Substitutions in a minibinder against an Azotobacter DUF2188 protein

Our target is a DUF2188 domain-containing protein from the Azotobacter group, or possibly one domain of it: MAKTEEYDMAIWSITFNKDGNTVKMVTESAAKPSVEEASRKVLELARREGFERRDNGGGNGAKEPALQLFERYGITLSGILKTG

Our starting design is a minibinder of 66 residues: QPPLTERERAILTLLELEYRERSEQSGEPPRSNVAYFARRIRRYASGESPERIEQLVRLFRRIVSQ

This is the structural model for those sequences.
Amino acid sequence: MAKTEEYDMAIWSITFNKDGNTVKMVTESAAKPSVEEASRKVLELARREGFERRDNGGGNGAKEPALQLFERYGITLSGILKTG
Amino acid sequence: QPPLTERERAILTLLELEYRERSEQSGEPPRSNVAYFARRIRRYASGESPERIEQLVRLFRRIVSQ
């Protein structure tokens, strides 16, 4: 795997609301993540960190990752910003 | 009019974020984008009454037209 110094990677801050608090995570990407991509990263974070689910494991019909965040964890994406 | 539910608020918040992102990328007037997002509201809120869905669409249009 070759790494080159010419890759234009940026650091992106993904912000979301959880339990009335604004929470931030960072991710590295050449392009600004779409809302879908950002939501998938937050879903991964929620799983890794063991966030409390509010859907009680029941079925949900949402196919869109951003609505899954809301239905499963009560999380709403609020911003995607370049930070570095 | 009844206040927004948590789910309705989440739908509008997410779609506003996407709307703003698409408008920035295109650089064009967002009118056609508003119609696109109204269709998504109808899909996401399809379990609600047609009257309530149209209220959400009108609210979305107001939010993004400011």

The site centres on the target's nonpolar helical residues V35, A66, L67 and F70, with a strand at T76 to S78 and loops carrying K32 and E64. The binder lays its first helix across this surface and adds Y44 from its second. Nothing here has been made or tested, so every structure and binding effect is a prediction. Each variant builds on the best design so far, which we will call the current lead.

We begin with R7M, T13I and L14Y, all in the first helix. R7 rests on the target's F70 and forms a salt bridge with E71, while T13 meets T76 and L14 meets A66. The predicted effect is large and positive, making this the current lead. M7 keeps F70, I13 grazes the strand, and Y14 spreads across V35, E64, A66 and L67. The binder's L17 leaves V35, while its E21 settles against S34 and hydrogen bonds to the V35 backbone. Tyrosine's broader reach is a plausible reason, though the three substitutions share the credit.

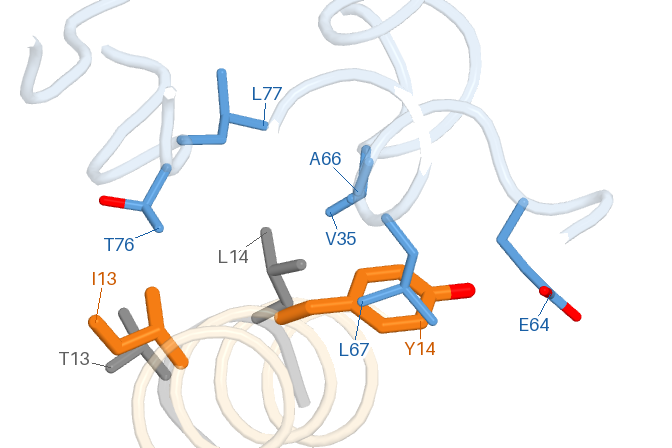
L14Y and T13I, old side chains in gray and new in orange, with the target's V35, E64, A66, L67, T76 and L77 in blue. The close-ups each come from a single predicted structure, whose polar contacts are dashed; some don't hold up in repeat predictions, and the text doesn't count them.

Next come L17F, E21F and R40H. L17 lies against the target's L77 and S78, E21 has its backbone hydrogen bond, and R40, in the second helix, brushes E64. The predicted effect is strongly negative, and no reliable binding arrangement emerges. Phenylalanine's side chain cannot make that hydrogen bond, which may contribute.

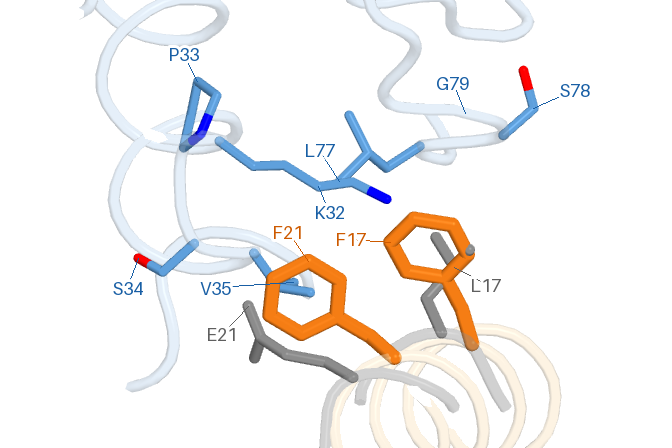
L17F and E21F near the target's S34, V35, L77 and S78.

Now consider I13S, E21L and R43Y. I13 skims the target's T76 and L77, E21 engages S34 and V35, and R43 just reaches E64. Together they have a large negative predicted effect, leaving the binder's placement uncertain. Leucine, too, lacks a polar group for the V35 backbone.

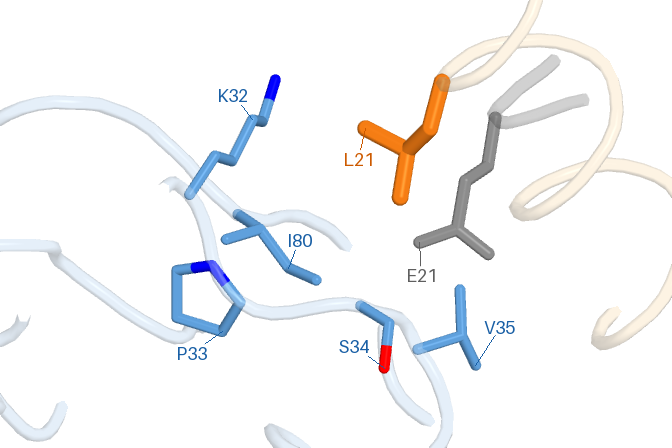
E21L beside the target's K32, P33, S34 and V35.

Suppose I13S comes with E21G and R40Y, changing the residues that meet the target's strand, V35 and E64. The predicted effect is sharply negative. S13 does hydrogen bond to the L77 backbone, but G21 and Y40 make no lasting contact, so the new bond apparently cannot repay the losses.

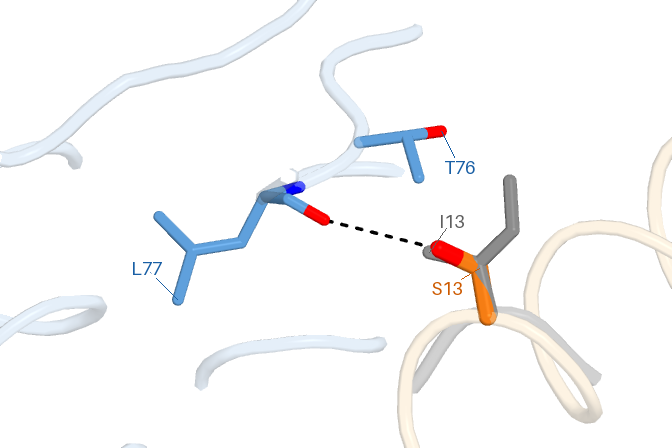
I13S with the target's T76 and L77.

Take I11W, Y14R and E24L. I11 grazes the target's L67, Y14 covers the central patch, and E24 forms a salt bridge with K32. We get a strongly negative predicted effect and no dependable complex. A charged arginine probably suits that largely nonpolar patch poorly.

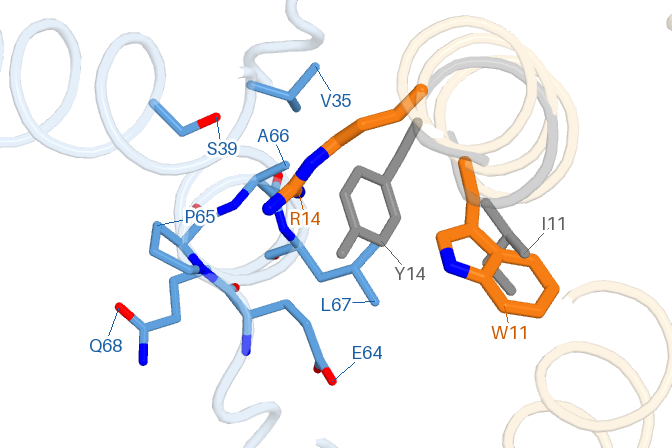
Y14R and I11W, overlaid on the lead's pose, near the target's V35, E64, A66 and L67.

R40V and R43M replace two second-helix arginines, each in light contact with the target's E64. The predicted effect is large and negative, with no settled docking. Such faint contacts hardly explain it, though removing positive charge near an acidic residue might.

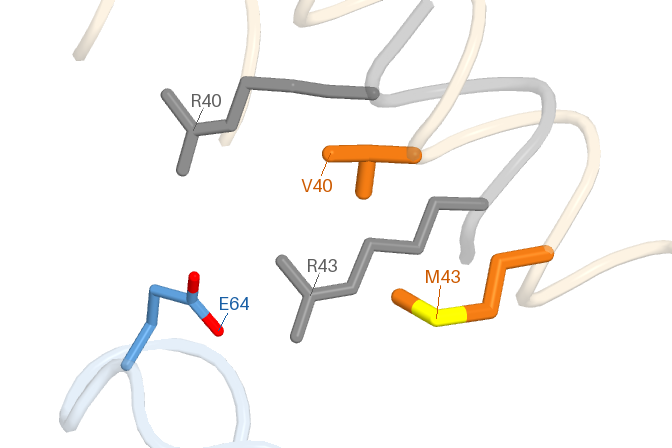
R43M and R40V by the target's E64.

We turn to L4P, E18A and S26T. Of these residues, only E18 steadily touches the target, at V35. Here the predicted effect is strongly positive, and all three enter the current lead. A18 only grazes V35, but E21 now presses against it, and I11 against L67. Perhaps removing a charged side chain beside valine lets the helix seat better, although the other substitutions may matter too.

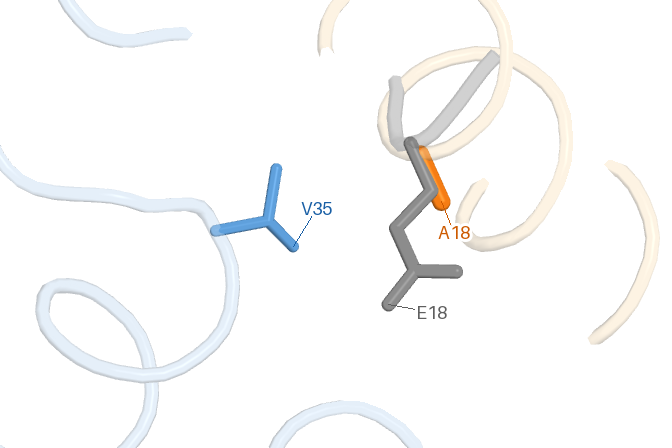
E18A next to the target's V35.

P30F and Y44G both fall in the second helix. P30 has no regular partner, whereas Y44 lies against the target's E64 and L67 and hydrogen bonds to E64. The predicted effect is heavily negative, and the binder finds no clear position. Glycine offers L67 no side chain and may also loosen the helix.

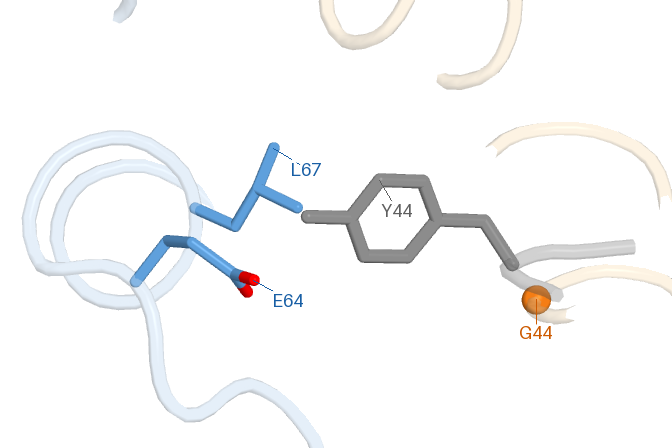
Y44G, overlaid on the lead's pose, with the target's E64 and L67.

What about A18I, E24L and Y44D? A18 and E24 lightly touch the target's V35 and K32, and Y44 spans E64 and L67. A large negative predicted effect follows, without a trustworthy complex. Aspartate near E64 could be repelled.

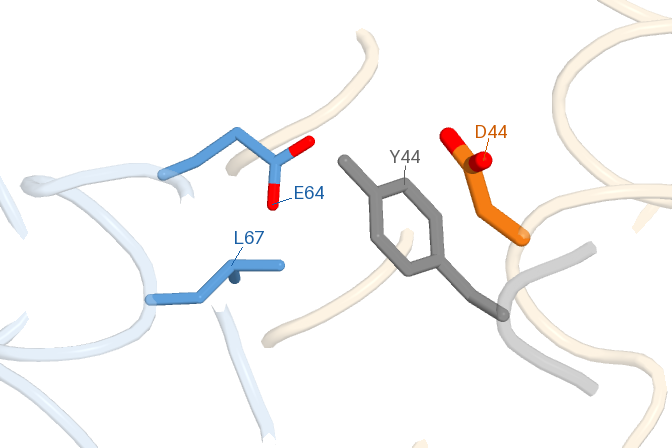
Y44D, overlaid on the lead's pose, beside the target's E64 and L67.

Another variant carries M7I, E21T and Y44K. M7 rests on the target's F70, E21 on S34 and V35, and Y44 on E64 and L67. Its predicted effect is strongly negative. The docking is unresolved, but threonine may be too short to reach the V35 backbone.

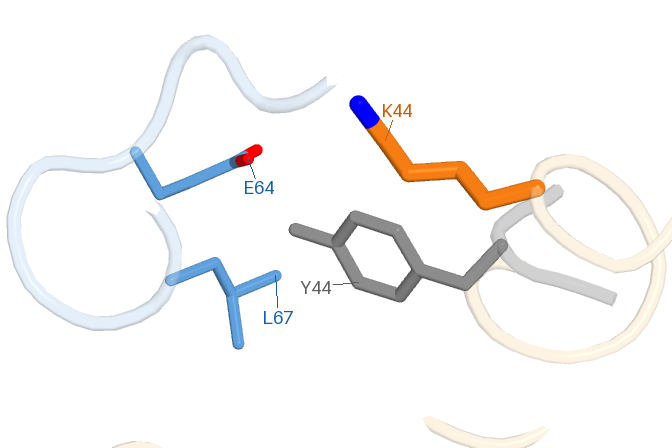
Y44K, overlaid on the lead's pose, near the target's E64 and L67.

Y14F, A18Y and E21Y change three residues that all touch the target's V35. The predicted effect is large and negative, with no convincing placement. Added rings may crowd V35, so we cannot tell whether the Y14 hydroxyl itself matters.

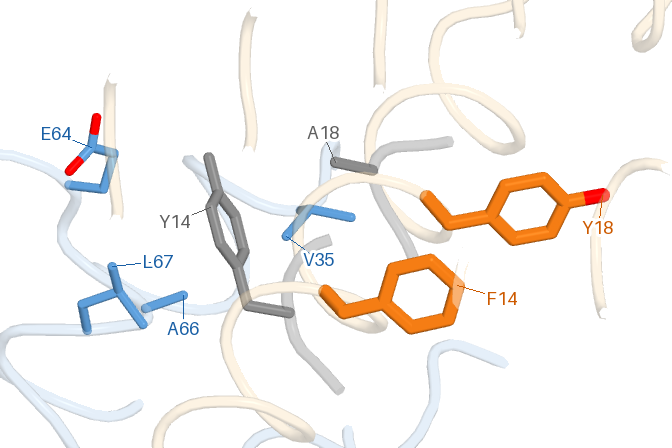
Y14F and A18Y, overlaid on the lead's pose, with the target's V35, E64, A66 and L67.

Then we have M7Q, L17Y and E21R, where the old residues meet the target's F70, its strand, and S34 and V35 respectively. The predicted effect is sharply negative, and the arrangement is uncertain. Glutamine is a more polar partner for F70, and the two larger residues may fit badly.

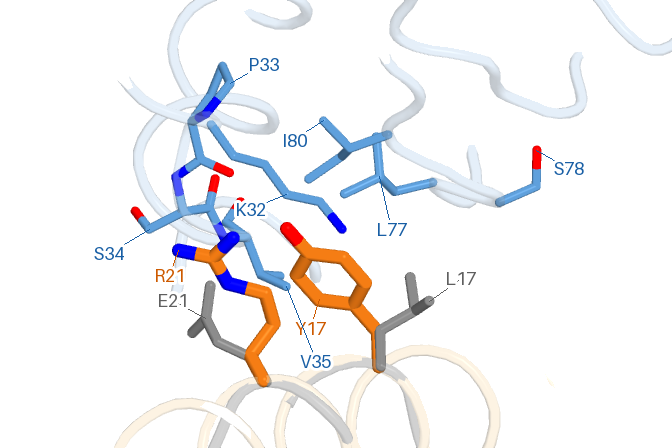
E21R and L17Y, overlaid on the lead's pose, near the target's K32, S34, V35, L77 and S78.

Consider M7R, I11L and Y14H. M7 contacts the target's F70, I11 contacts L67, and Y14 spans the central patch. This gives a strongly negative predicted effect and no well-defined complex. Histidine, smaller and more polar than tyrosine, probably covers the patch less well.

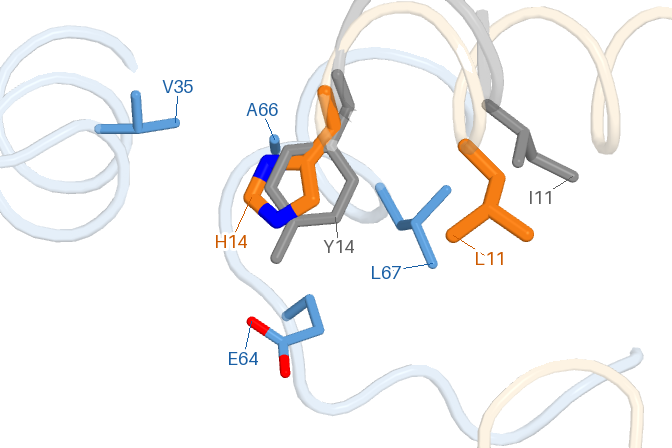
Y14H and I11L by the target's V35, E64, A66 and L67.

Next are A18V, R40N and Y44E. A18 grazes the target's V35, R40 forms a salt bridge with E64 in this lead, and Y44 touches E64 and L67. The predicted effect is negative. V18 still grazes V35 and Y14 gains a hydrogen bond to E64, but N40 loses contact. E44 keeps L67 while placing its charge close to E64, so attraction has probably given way to repulsion.

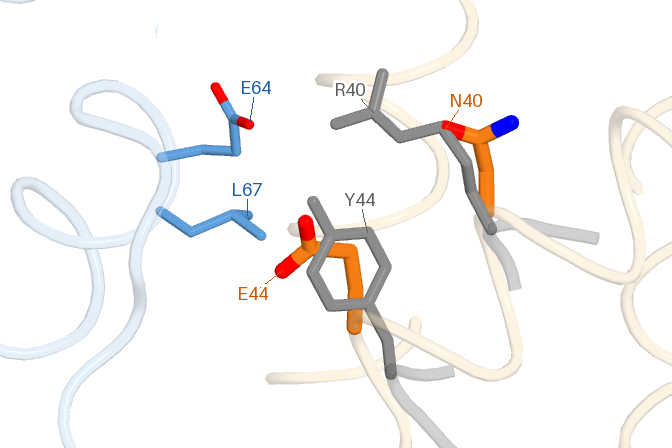
Y44E and R40N with the target's E64 and L67.

E6R, M7V and L17S alter two residues on the target's F70 and one on L77 and S78. The predicted effect is heavily negative, with the binding geometry left in doubt. Shorter side chains at 7 and 17 plausibly give up nonpolar packing.

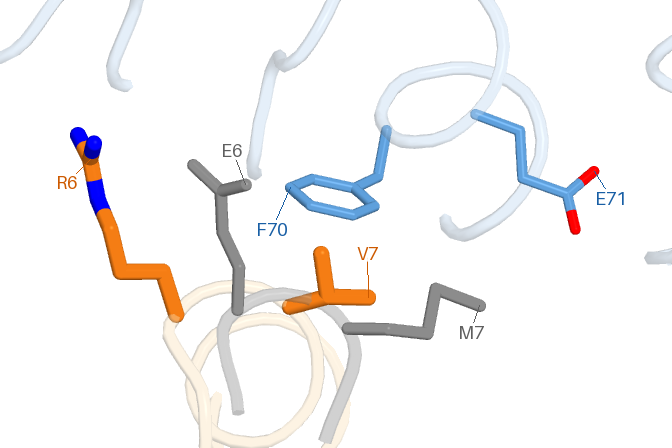
M7V and E6R, overlaid on the lead's pose, near the target's F70 and E71.

Now take A10M, E21N and Y44E. A10 sits against the target's F70, E21 bonds to the V35 backbone, and Y44 meets E64 and L67. We see a large negative predicted effect and no reliable docking. Methionine may overfill the space at F70, and position 44 again brings an acid toward E64.

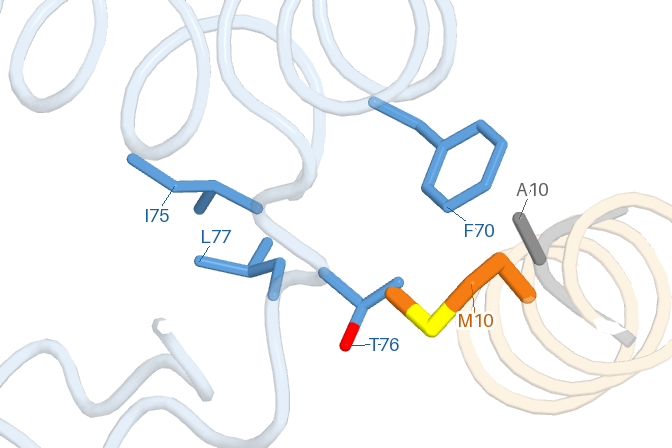
A10M, overlaid on the lead's pose, with the target's F70, I75, T76 and L77.

V57I and I63R lie in the third helix, where neither old residue steadily touches the target. The predicted effect is positive, and both join the current lead. The new residues also stay off the target, although M7 gains contact with E71. The contacts do not really explain the gain.

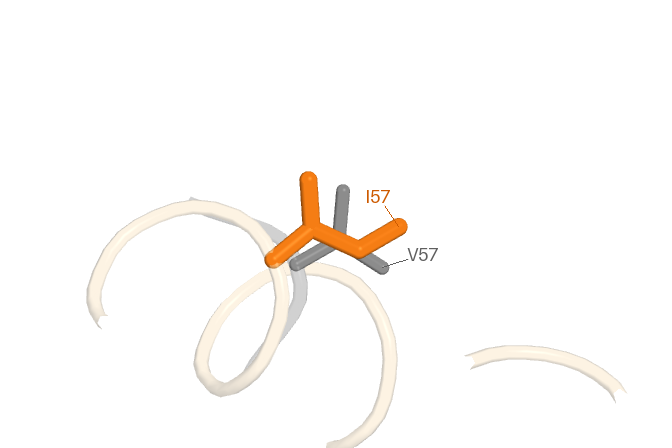
V57I, with no target residue close enough to draw.

With I13V, E21G and R40M, we change residues that engage the target's T76, the V35 backbone and E64. The predicted effect is strongly negative, and no clear complex results. Losing both the hydrogen bond and the salt bridge is a likely reason.

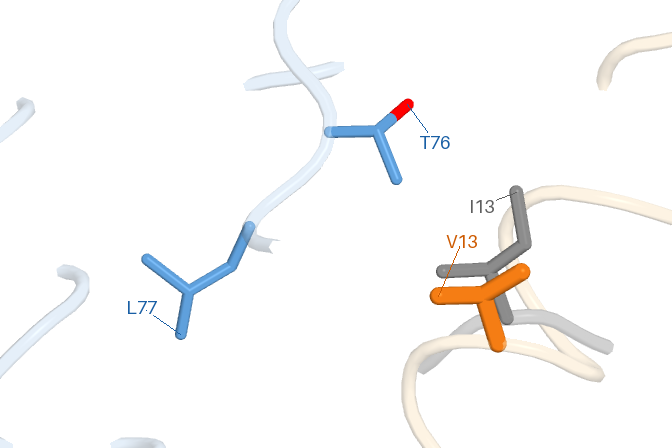
I13V beside the target's T76 and L77.

Consider E6P, S32E and Y44L. E6 rests on the target's F70 and forms a salt bridge with R54, the binder's S32 has no steady partner, and Y44 hydrogen bonds to E64 and lies against L67. The predicted effect is positive, so these are kept. P6 retains F70, while L44 only brushes E64 and L67. The lost polar contacts seem dispensable in this combination, but the interface offers no clear reason for the improvement.

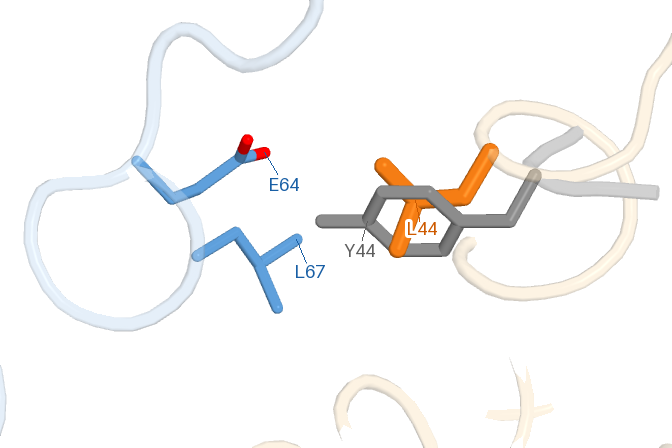
Y44L with the target's E64 and L67.

That variant is our best overall, with a large positive predicted effect relative to the start: QPPPTPMERAILIYLELAYRERSEQTGEPPRENVAYFARRIRRLASGESPERIEQLIRLFRRRVSQ

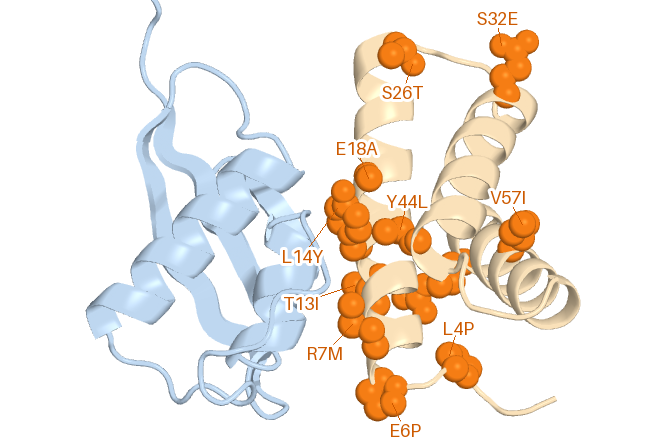
The final complex, target in pale blue and binder in pale orange, with side chains changed from the start as orange spheres.

So what does this target want? Since substitutions always came in groups, each preference is an inference. The predictions favor a largely nonpolar face on the binder's first helix: P6, M7 and a small A10 against the target's F70, I11 on L67, I13 and L17 along the strand, and a broad tyrosine at 14 across V35, E64, A66 and L67. A small residue seems to suit position 18.

Around that face, they favor the binder's E21 hydrogen bonding to the target's V35 backbone, E24 paired with K32, and R40 paired with E64. Every variant that replaces one of those three fares worse. Position 44 accepts tyrosine or leucine, but the predictions argue against glycine or a charge there, against arginine or histidine at 14, and against removing the positive charge that faces E64.